Biochemist: The target is a RelE/ParE family toxin from a type II toxin-antitoxin system of Nisaea. Its site is a mostly helical patch with an adjoining loop, and the binder is a nanobody, numbered sequentially along its chain.

Target sequence: MKWRLEIDARAAKELRTFPADIKARILRIGELLTEFGPENVGQPHVRHLKDKLWEIRASGRDGIGRALYFITEGRRIVILSVFIKKTRKAPDRETAKAIKRMLDHG

Starting nanobody: QVQLAESGGGLVQPGGSLRLSCSASGGTSRIMVMGWYRQAPGKQRELVASILNTRRGPTNYADSVKGRFTISRDNVEKRVYLEMNNLKPEDTAVYYCNAFTDVDDYWGQGTQVTVSS

Structure prediction before any mutation:
Amino acid sequence: MKWRLEIDARAAKELRTFPADIKARILRIGELLTEFGPENVGQPHVRHLKDKLWEIRASGRDGIGRALYFITEGRRIVILSVFIKKTRKAPDRETAKAIKRMLDHG
Amino acid sequence: QVQLAESGGGLVQPGGSLRLSCSASGGTSRIMVMGWYRQAPGKQRELVASILNTRRGPTNYADSVKGRFTISRDNVEKRVYLEMNNLKPEDTAVYYCNAFTDVDDYWGQGTQVTVSS
């Protein structure tokens, strides 16, 4: 069975406000995850944060786009939240938001 | 920054074989994925095959070409190949080489493959 990329509706809304270059790169890296499976896609594009939570990192002209996702049953990759931040660490607020949304999908 | 050139297209009879080649130049060290897409008249461009630029070189194929097409690469010459066997009329399309970097996607100009009696 093939991997599928899903985007939480609230994350999709957030993503619509992103600069076009950052948005396109997040989605392109999501495609890599489905094409090759998450085990074959690593740094610098994705990294593990904690527990089930992972991060896509996409550089653009005016910052670094971040998309938090998890891998769940049925070979599904679900993008839970997106944000733009210049810092290396995901803010605790964005991580908490992603975890709350993840529970909605479980 | 990355320039891609395809070759190897042409006219072939059903059941025949072709080998497409794509050479990359420019900022090739940043290429992370290379692949082949195709577009038939009136249809959307679709992925045919892709290969990661890692030591193991994992591959991915469209279901319609599995078992008939093989993607491979030559790290020394920075080339990607598509071996197409048992060609069918529905494989007729313009085939495009693609490279994805940490900056953007890059595309070749395309090479025509026509499978016809």
């Amino acid at each position: 069975m093939k991997w599928r990329l899903e985007i939480d509706a609230r994350a999709a809304k957030e993503l619509r406000t992103f600069p076009a270059d950052i948005k396109a790169r997040i989605l392109r890296i999501g495609e890599l995850l489905t094409e090759f499976g998450p085990e074959n896609v690593g740094q610098p594009h994705v990294r593990h944060l904690k527990d089930k939570l992972w991060e896509i990192r996409a550089s653009g002209r005016d910052g670094i786009g971040r998309a938090l996702y998890f891998i769940t049953e049925g070979r599904r990759i679900v993008i839970l939240s997106v944000f733009i931040k210049k810092t290396r660490k995901a803010p605790d607020r964005e991580t908490a938001k992603a975890i709350k949304r993840m529970l909605d999908h479980g | 920054q990355v320039q891609l050139a395809e070759s190897g297209g042409g006219l072939v009879q059903p059941g025949g074989s072709l080998r497409l080649s794509c050479s990359a130049s420019g900022g090739t060290s940043r290429i992370m994925v290379m692949g082949w897409y195709r577009q038939a008249p009136g249809k959307q461009r679709e992925l045919v095959a892709s290969i990661l630029n890692t030591r193991r070189g994992p591959t991915n194929y469209a279901d319609s070409v599995k078992g008939r097409f093989t993607i491979s690469r030559d790290n020394v010459e920075k080339r990607v190949y598509l071996e197409m066997n048992n060609l069918k009329p529905e494989d007729t399309a313009v085939y495009y080489c693609n490279a994805f970097t940490d900056v953007d996607d890059y595309w070749g100009q395309g090479t025509q493959v026509t499978v016809s009696s």

Structural biologist: Every structure and every verdict on binding here is computed, not measured. The starting nanobody has no reliable pose on the toxin.

Biochemist: The first trial makes the swaps M32Y+R56K+D104Q, one in each binding loop, with no known contacts to give up. What happens?

Structural biologist: It is a far better predicted binder and becomes the running best. Tyr32 in CDR1 rests against target Pro44 and His45, Lys56 in CDR2 finds no lasting partner, and Gln104 in CDR3 grazes target Arg25. The aromatic ring plausibly supplies a foothold, though the swaps share the credit.

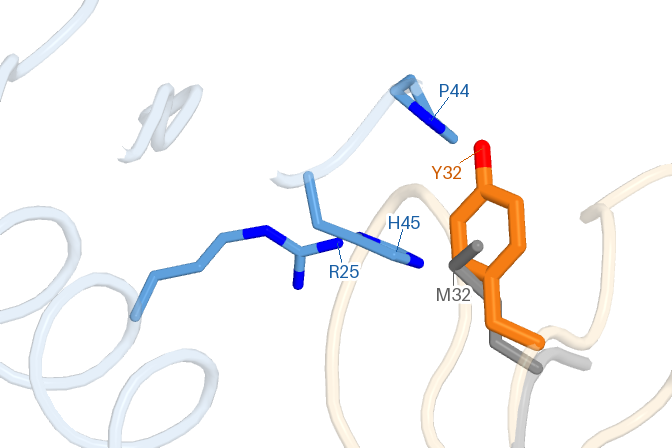
M32Y near target Arg25, Pro44 and His45, with the old side chain gray, the new one orange and target residues blue. These views use one predicted model apiece and draw its polar contacts as dashes; a bond that most other predictions lack is treated as absent in the text.

Biochemist: What about S50M in CDR2, where the serine hydrogen-bonds to target Glu35?

Structural biologist: That is a poorer predicted binder, so Ser50 stays. Methionine lies against target Glu35 and Phe36, and binder Asn60 picks up a hydrogen bond to Glu35, but binder Val33 loses Phe36. Here the new packing apparently fails to repay the lost contacts.

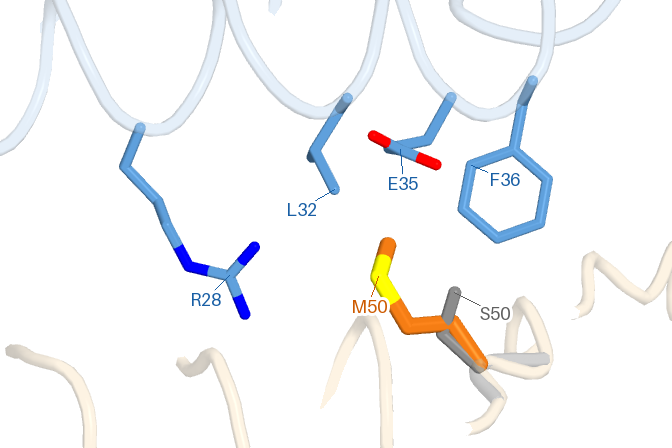
S50M with target Leu32, Glu35 and Phe36.

Biochemist: And V33R in CDR1? The valine sits against target Leu32 and Phe36.

Structural biologist: This one is a better predicted binder and is carried forward. Arginine keeps both contacts and adds a salt bridge to target Glu35, probably because it combines a long hydrocarbon stem with a positive tip. The pose shifts: binder Tyr32 trades target Pro44 for Ile29 and Leu32, although binder Arg30 comes near the like-charged target Arg25.

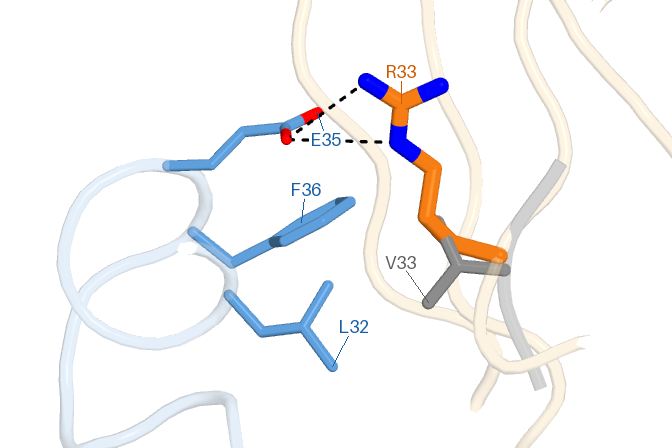
V33R with target Leu32, Glu35 and Phe36.

Biochemist: Next is S50M+R55P+P58S, all in CDR2. Ser50 bonds to target Glu35, Arg55 has no steady partner, and Pro58 leans on target Asn40.

Structural biologist: The result is a better predicted binder, and all three swaps enter the running best. Met50 covers target Glu35 and Phe36, Pro55 brushes Gln43, and Ser58 keeps the Asn40 contact while hydrogen-bonding to its backbone. Binder Lys56 and Asn60 also bond to the backbone of target Glu39 and Glu35, respectively. S50M alone was unfavorable earlier, so the gain may come from its companions or the changed surroundings.

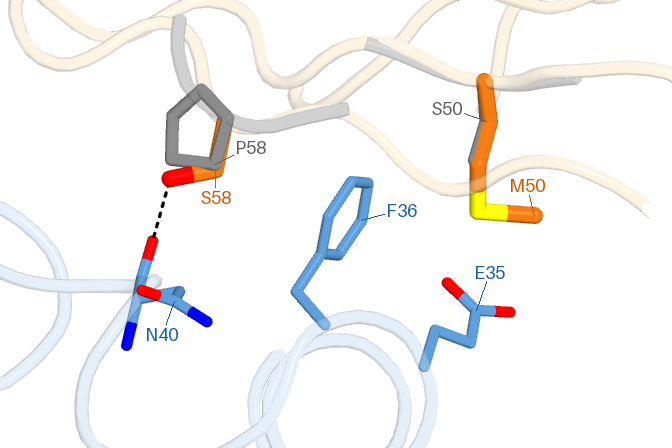
S50M+P58S with target Glu35, Phe36 and Asn40.

Biochemist: How does M50S+K56G+Q104G fare? Met50 touches target Glu35 and Phe36, Lys56 bonds to the Glu39 backbone, and Gln104 uses its own backbone to bond to Arg28.

Structural biologist: It is a far poorer predicted binder, with no dependable pose. Two glycines could loosen the loops just as the methionine's packing disappears.

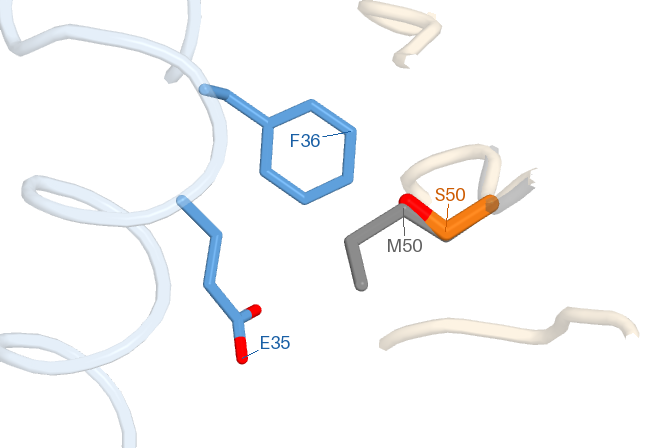
M50S overlaid on the earlier pose, with target Glu35 and Phe36.

Biochemist: Take T54I in CDR2. The threonine only skims target Val41, Gln43, Pro44 and His45.

Structural biologist: That single swap gives a far poorer predicted binder. Isoleucine settles against target Asn40 and the pose moves. Binder Tyr32 and Phe100 gain target Phe36, and binder Asp102 bonds to His45, but Tyr32 loses Ile29 and His45, and binder Arg33 loses Leu32. A larger, greasier side chain here seems to pull CDR1 out of place.

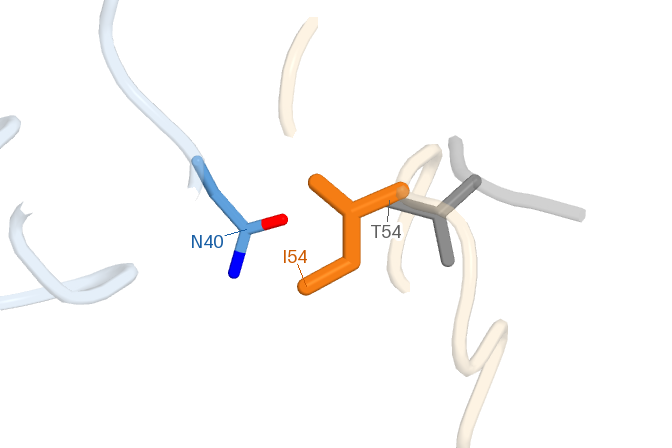
T54I beside target Asn40, with the old binder overlaid on the new pose.

Biochemist: What of R33T+S58P+Q104G? Arg33 holds target Leu32, Glu35 and Phe36, Ser58 bonds to Asn40, and Gln104 to Arg28.

Structural biologist: The variant is a far poorer predicted binder, in a shifted pose. Thr33 retains only target Leu32, Pro58 touches Phe36 and Asn40 without the hydrogen bond, and Gly104 just grazes Arg25. Losing the salt bridge and both hydrogen bonds is a likely explanation.

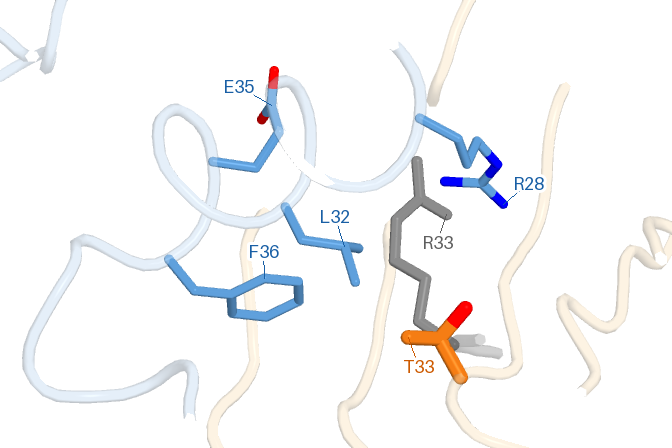
R33T with target Leu32, Glu35 and Phe36.

Biochemist: Then Y32H+I51Y+D105Y. Tyr32 lies against target Arg28, Ile29, Leu32 and His45, Ile51 hardly reaches Phe36, and Asp105 forms a salt bridge with Arg28.

Structural biologist: No convincing pose emerges, and it is a far poorer predicted binder. Histidine offers less nonpolar surface, position 105 loses its charge, and a bulky Tyr51 might disturb CDR2. Any of these could contribute.

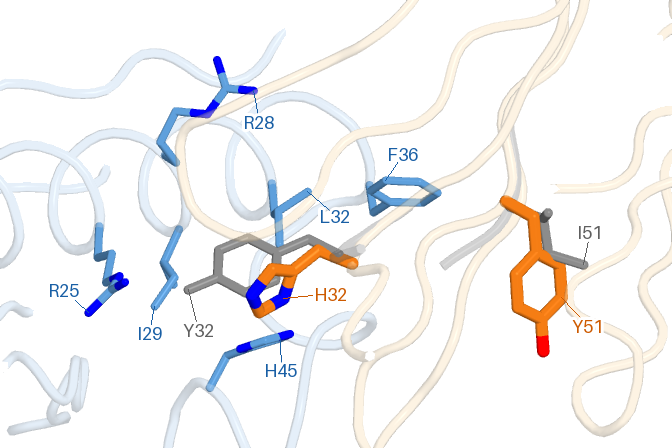
Y32H+I51Y overlaid on the earlier pose, with target Ile29, Leu32, Phe36 and His45.

Biochemist: And Y32W+S58E+D102A? Tyr32 and Ser58 have those same partners, while Asp102 touches target Arg25 and pairs with its charge.

Structural biologist: This is also a far poorer predicted binder, without a settled pose. Tryptophan may be too large, Glu58 would bring negative charge toward an acidic stretch of the target, and alanine cannot form the salt bridge.

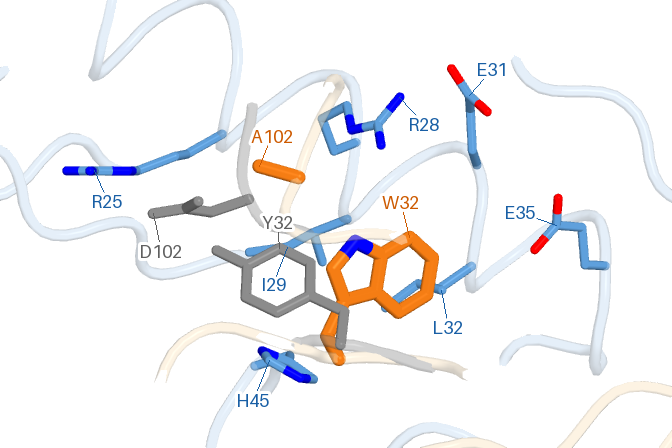
Y32W+D102A overlaid on the earlier pose, with target Arg25, Ile29, Leu32 and His45.

Biochemist: Consider M50F+L52F+D102S. Met50 covers target Glu35 and Phe36, Leu52 nestles among Leu32, Phe36 and Val41, and Asp102 pairs with Arg25.

Structural biologist: It comes out a far poorer predicted binder and cannot be placed reliably. Two rigid rings may crowd target Phe36, but the missing charge at binder position 102 could matter as much.

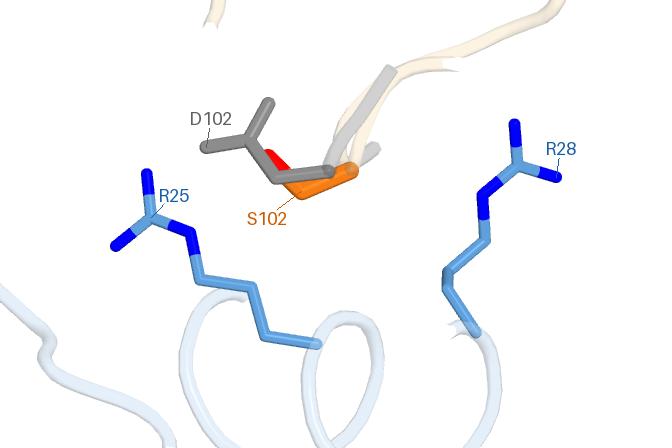
D102S overlaid on the earlier pose, with target Arg25 and Arg28.

Biochemist: How about R33M+L52I+P55L? Arg33 and Leu52 share target Leu32 and Phe36, Arg33 also bridges to Glu35, and Pro55 brushes Gln43.

Structural biologist: Again we get a far poorer predicted binder with an uncertain pose. Methionine keeps much of arginine's length but none of its charge, while isoleucine's different branching and the loss of proline could reshape CDR2.

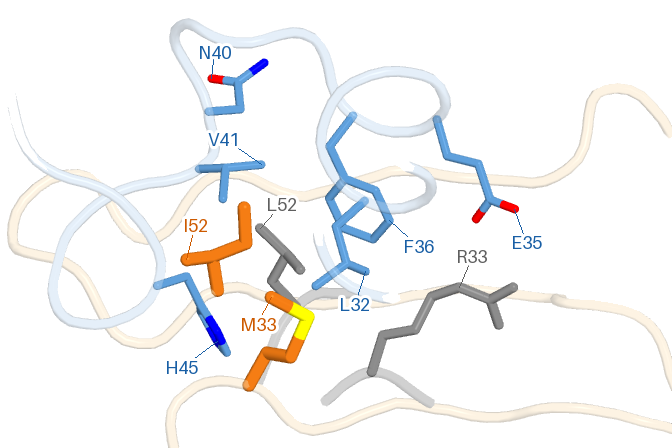
R33M+L52I with target Leu32, Glu35, Phe36 and Val41.

Biochemist: Next, S58A+T101P+D105L. Ser58 bonds to the backbone of target Asn40, while Thr101's backbone and Asp105's side chain both hold target Arg28.

Structural biologist: That is a far poorer predicted binder, with no trustworthy pose. The swaps remove a hydroxyl and a negative charge, and proline may bend CDR3 away from the target arginine.

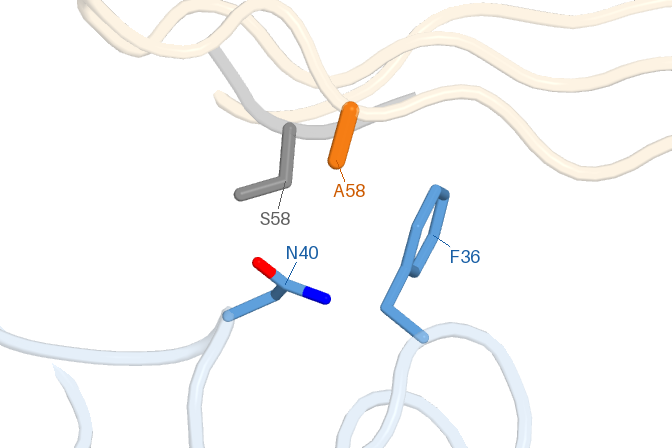
S58A with target Phe36 and Asn40.

Biochemist: What does R33N do alone? The arginine spans target Leu32 and Phe36 and pairs with Glu35.

Structural biologist: It makes a far poorer predicted binder, and the pose becomes unreliable. This isolates position 33. Short, neutral asparagine presumably provides neither the packing nor the charge, which fits the trials containing threonine or methionine there.

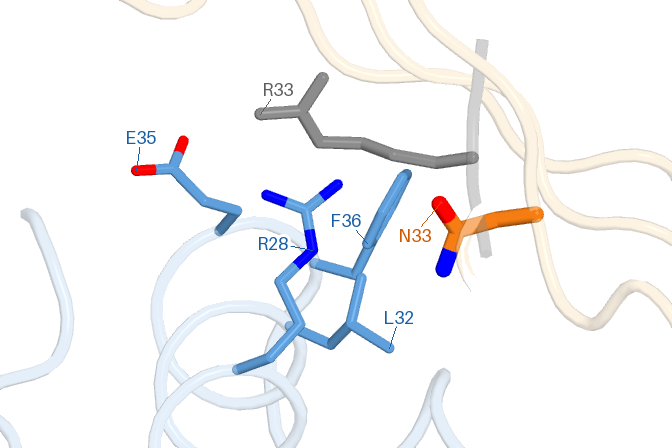
R33N with target Leu32, Glu35 and Phe36.

Biochemist: And S58D+F100P+D102S? Ser58 bonds to target Asn40, Phe100 in CDR3 rests on Arg28, Glu31 and Leu32, and Asp102 pairs with Arg25.

Structural biologist: The combination is a far poorer predicted binder, lacking a clear pose. CDR3 gives up both an aromatic surface and a salt bridge, and Asp58 may be unwelcome near target Glu39.

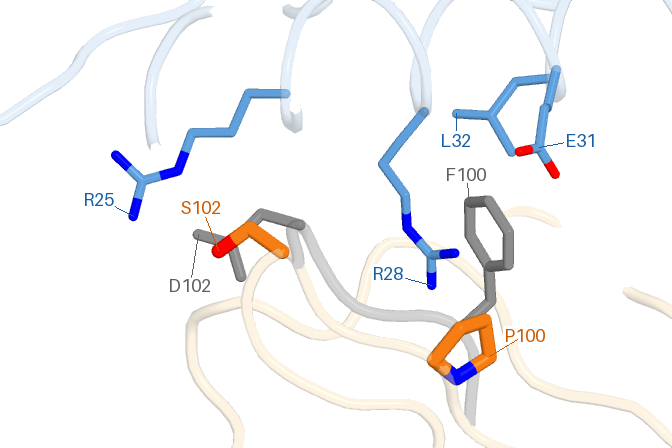
F100P+D102S overlaid on the earlier pose, with target Arg25, Arg28, Glu31 and Leu32.

Biochemist: Now L52D+S58G+F100L. Leu52 and Phe100 both touch target Leu32, Leu52 also meets Phe36 and Val41, and Ser58 bonds to Asn40.

Structural biologist: It is a far poorer predicted binder, with no firm placement. Burying aspartate among nonpolar residues is probably costly, so this says little about whether leucine alone could replace Phe100.

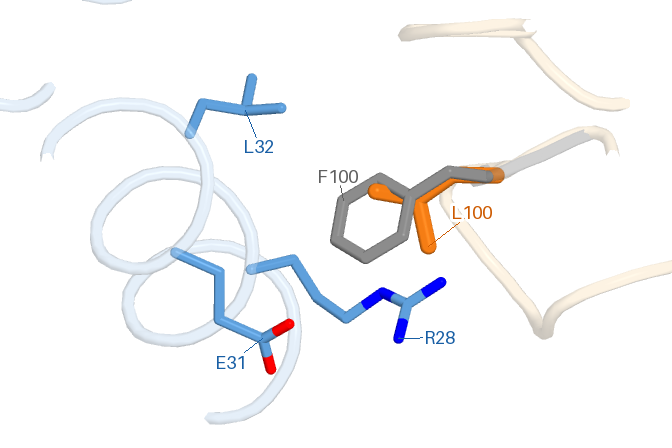
F100L overlaid on the earlier pose, with target Arg28, Glu31 and Leu32.

Biochemist: What about S58R by itself? The serine touches target Asn40 and bonds to its backbone.

Structural biologist: That yields a poorer predicted binder. Arginine still touches Asn40, but the hydrogen bond goes, as does the one from binder Lys56 to target Glu39. A small hydroxyl side chain appears to let CDR2 sit close to the target backbone.

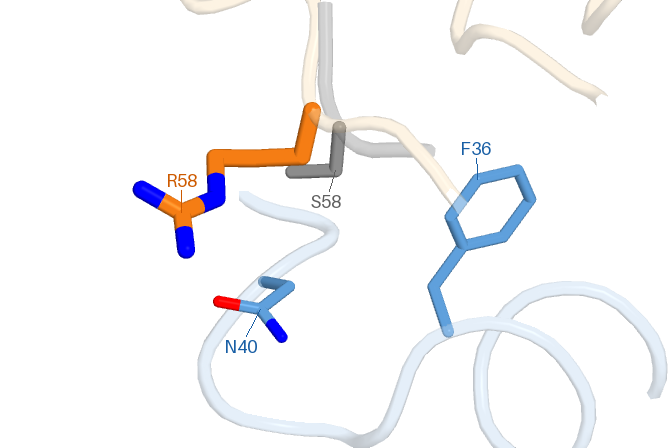
S58R with target Phe36 and Asn40.

Biochemist: Then L52R+P55I+D102T. Leu52 meets target Leu32, Phe36 and Val41, Pro55 brushes Gln43, and Asp102 pairs with Arg25.

Structural biologist: This is a far poorer predicted binder, and it docks differently. Binder Arg52 bonds to the backbone of target Leu103, binder Thr102 touches target Ile99 and Met102, and binder Ile55 has no steady partner. The original site probably suits neither a charge in place of the leucine nor the loss of the acid.

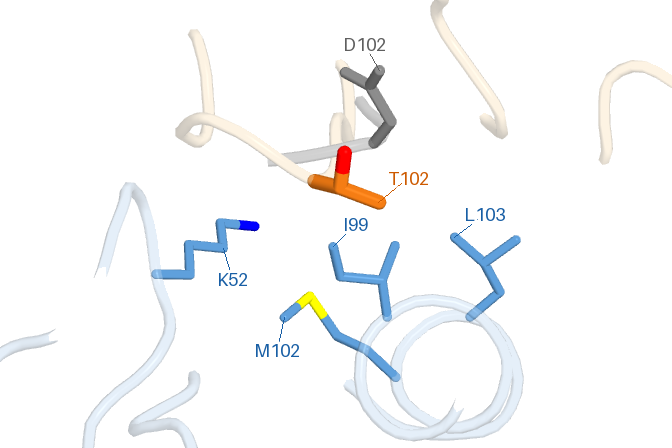
D102T with target Ile99, Met102 and Leu103, the old binder overlaid on the new pose.

Biochemist: How does M50R+D102E+V103E compare? Met50 covers target Glu35 and Phe36, Asp102 pairs with Arg25, and Val103 skims Arg25 and Arg28.

Structural biologist: It is about as good a predicted binder, and the running best stays. Arg50 keeps the packing and adds a salt bridge to target Glu35, while Glu102 and Glu103 both pair with target Arg25. Binder Thr54 gains target Pro44, and binder Asn60 loses its bond to Glu35. The contacts do not explain why the extra charge pairs bring no gain.

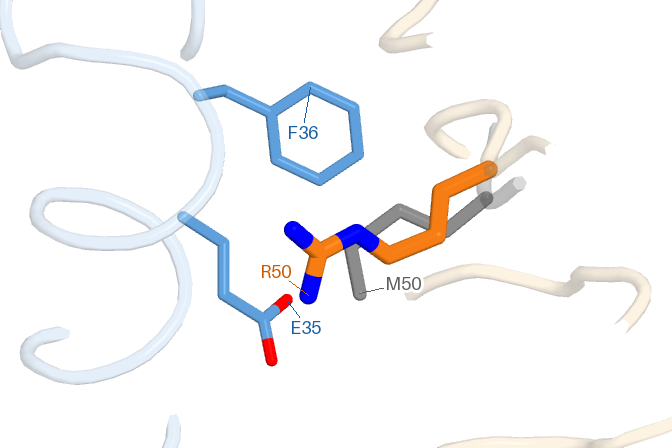
M50R with target Glu35 and Phe36.

Biochemist: And M50S+P55R+T101D? Met50 lies on target Glu35 and Phe36, Pro55 brushes Gln43, and Thr101's backbone bonds to Arg28.

Structural biologist: The outcome is a far poorer predicted binder. Ser50 hydrogen-bonds to target Glu35, but Arg55 and Asp101 find no lasting partners. The pose shifts, binder Leu52 leaves target Leu32 and Val41, and binder Arg33 approaches target Arg28. Lost packing and charge repulsion probably both count.

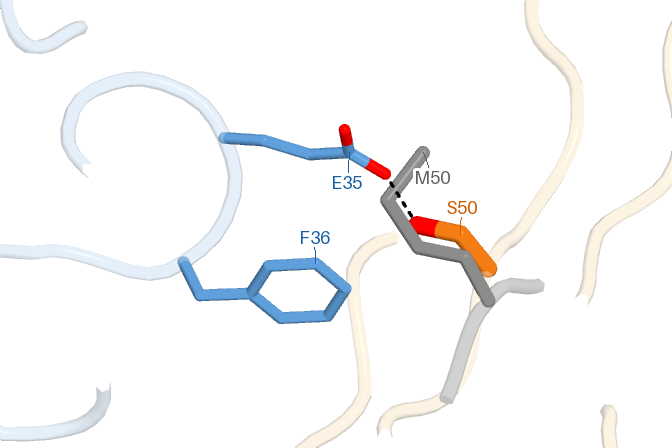
M50S with target Glu35 and Phe36.

Biochemist: Which design is best overall?

Structural biologist: The one from the fourth trial, carrying M32Y+V33R+S50M+R55P+R56K+P58S+D104Q. It is a far better predicted binder than the start, with a confidently modelled interface.

Its sequence: QVQLAESGGGLVQPGGSLRLSCSASGGTSRIYRMGWYRQAPGKQRELVAMILNTPKGSTNYADSVKGRFTISRDNVEKRVYLEMNNLKPEDTAVYYCNAFTDVQDYWGQGTQVTVSS

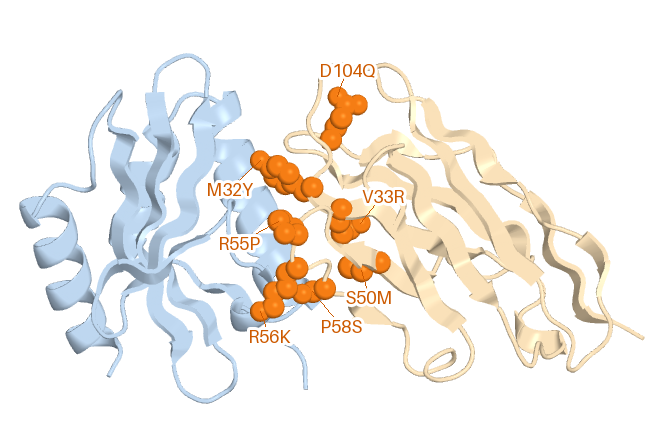
The final complex, with the target pale blue, the binder pale orange and side chains that differ from the start as orange spheres.

Biochemist: So what does this target want from a binder?

Structural biologist: The predictions favor nonpolar cover for target Ile29, Leu32, Phe36 and Val41, supplied between them by binder Tyr32, Leu52, Phe100 and a long side chain at 50, such as methionine. At binder position 33 they favor arginine, which both packs and pairs with target Glu35.

Around that core, they favor a small hydroxyl at binder position 58, with Lys56 and framework Asn60 adding bonds to the target backbone. In CDR3, acids at 102 and 105 meet target Arg25 and Arg28, and the backbone at 101 and 104 also holds Arg28.

The clearest things to avoid, from single swaps, are asparagine at 33, isoleucine at 54 and arginine at 58. The predictions also disfavor charge at 52, removing the CDR3 acids, and putting glycine or proline into that loop, although those lessons rest on combined swaps.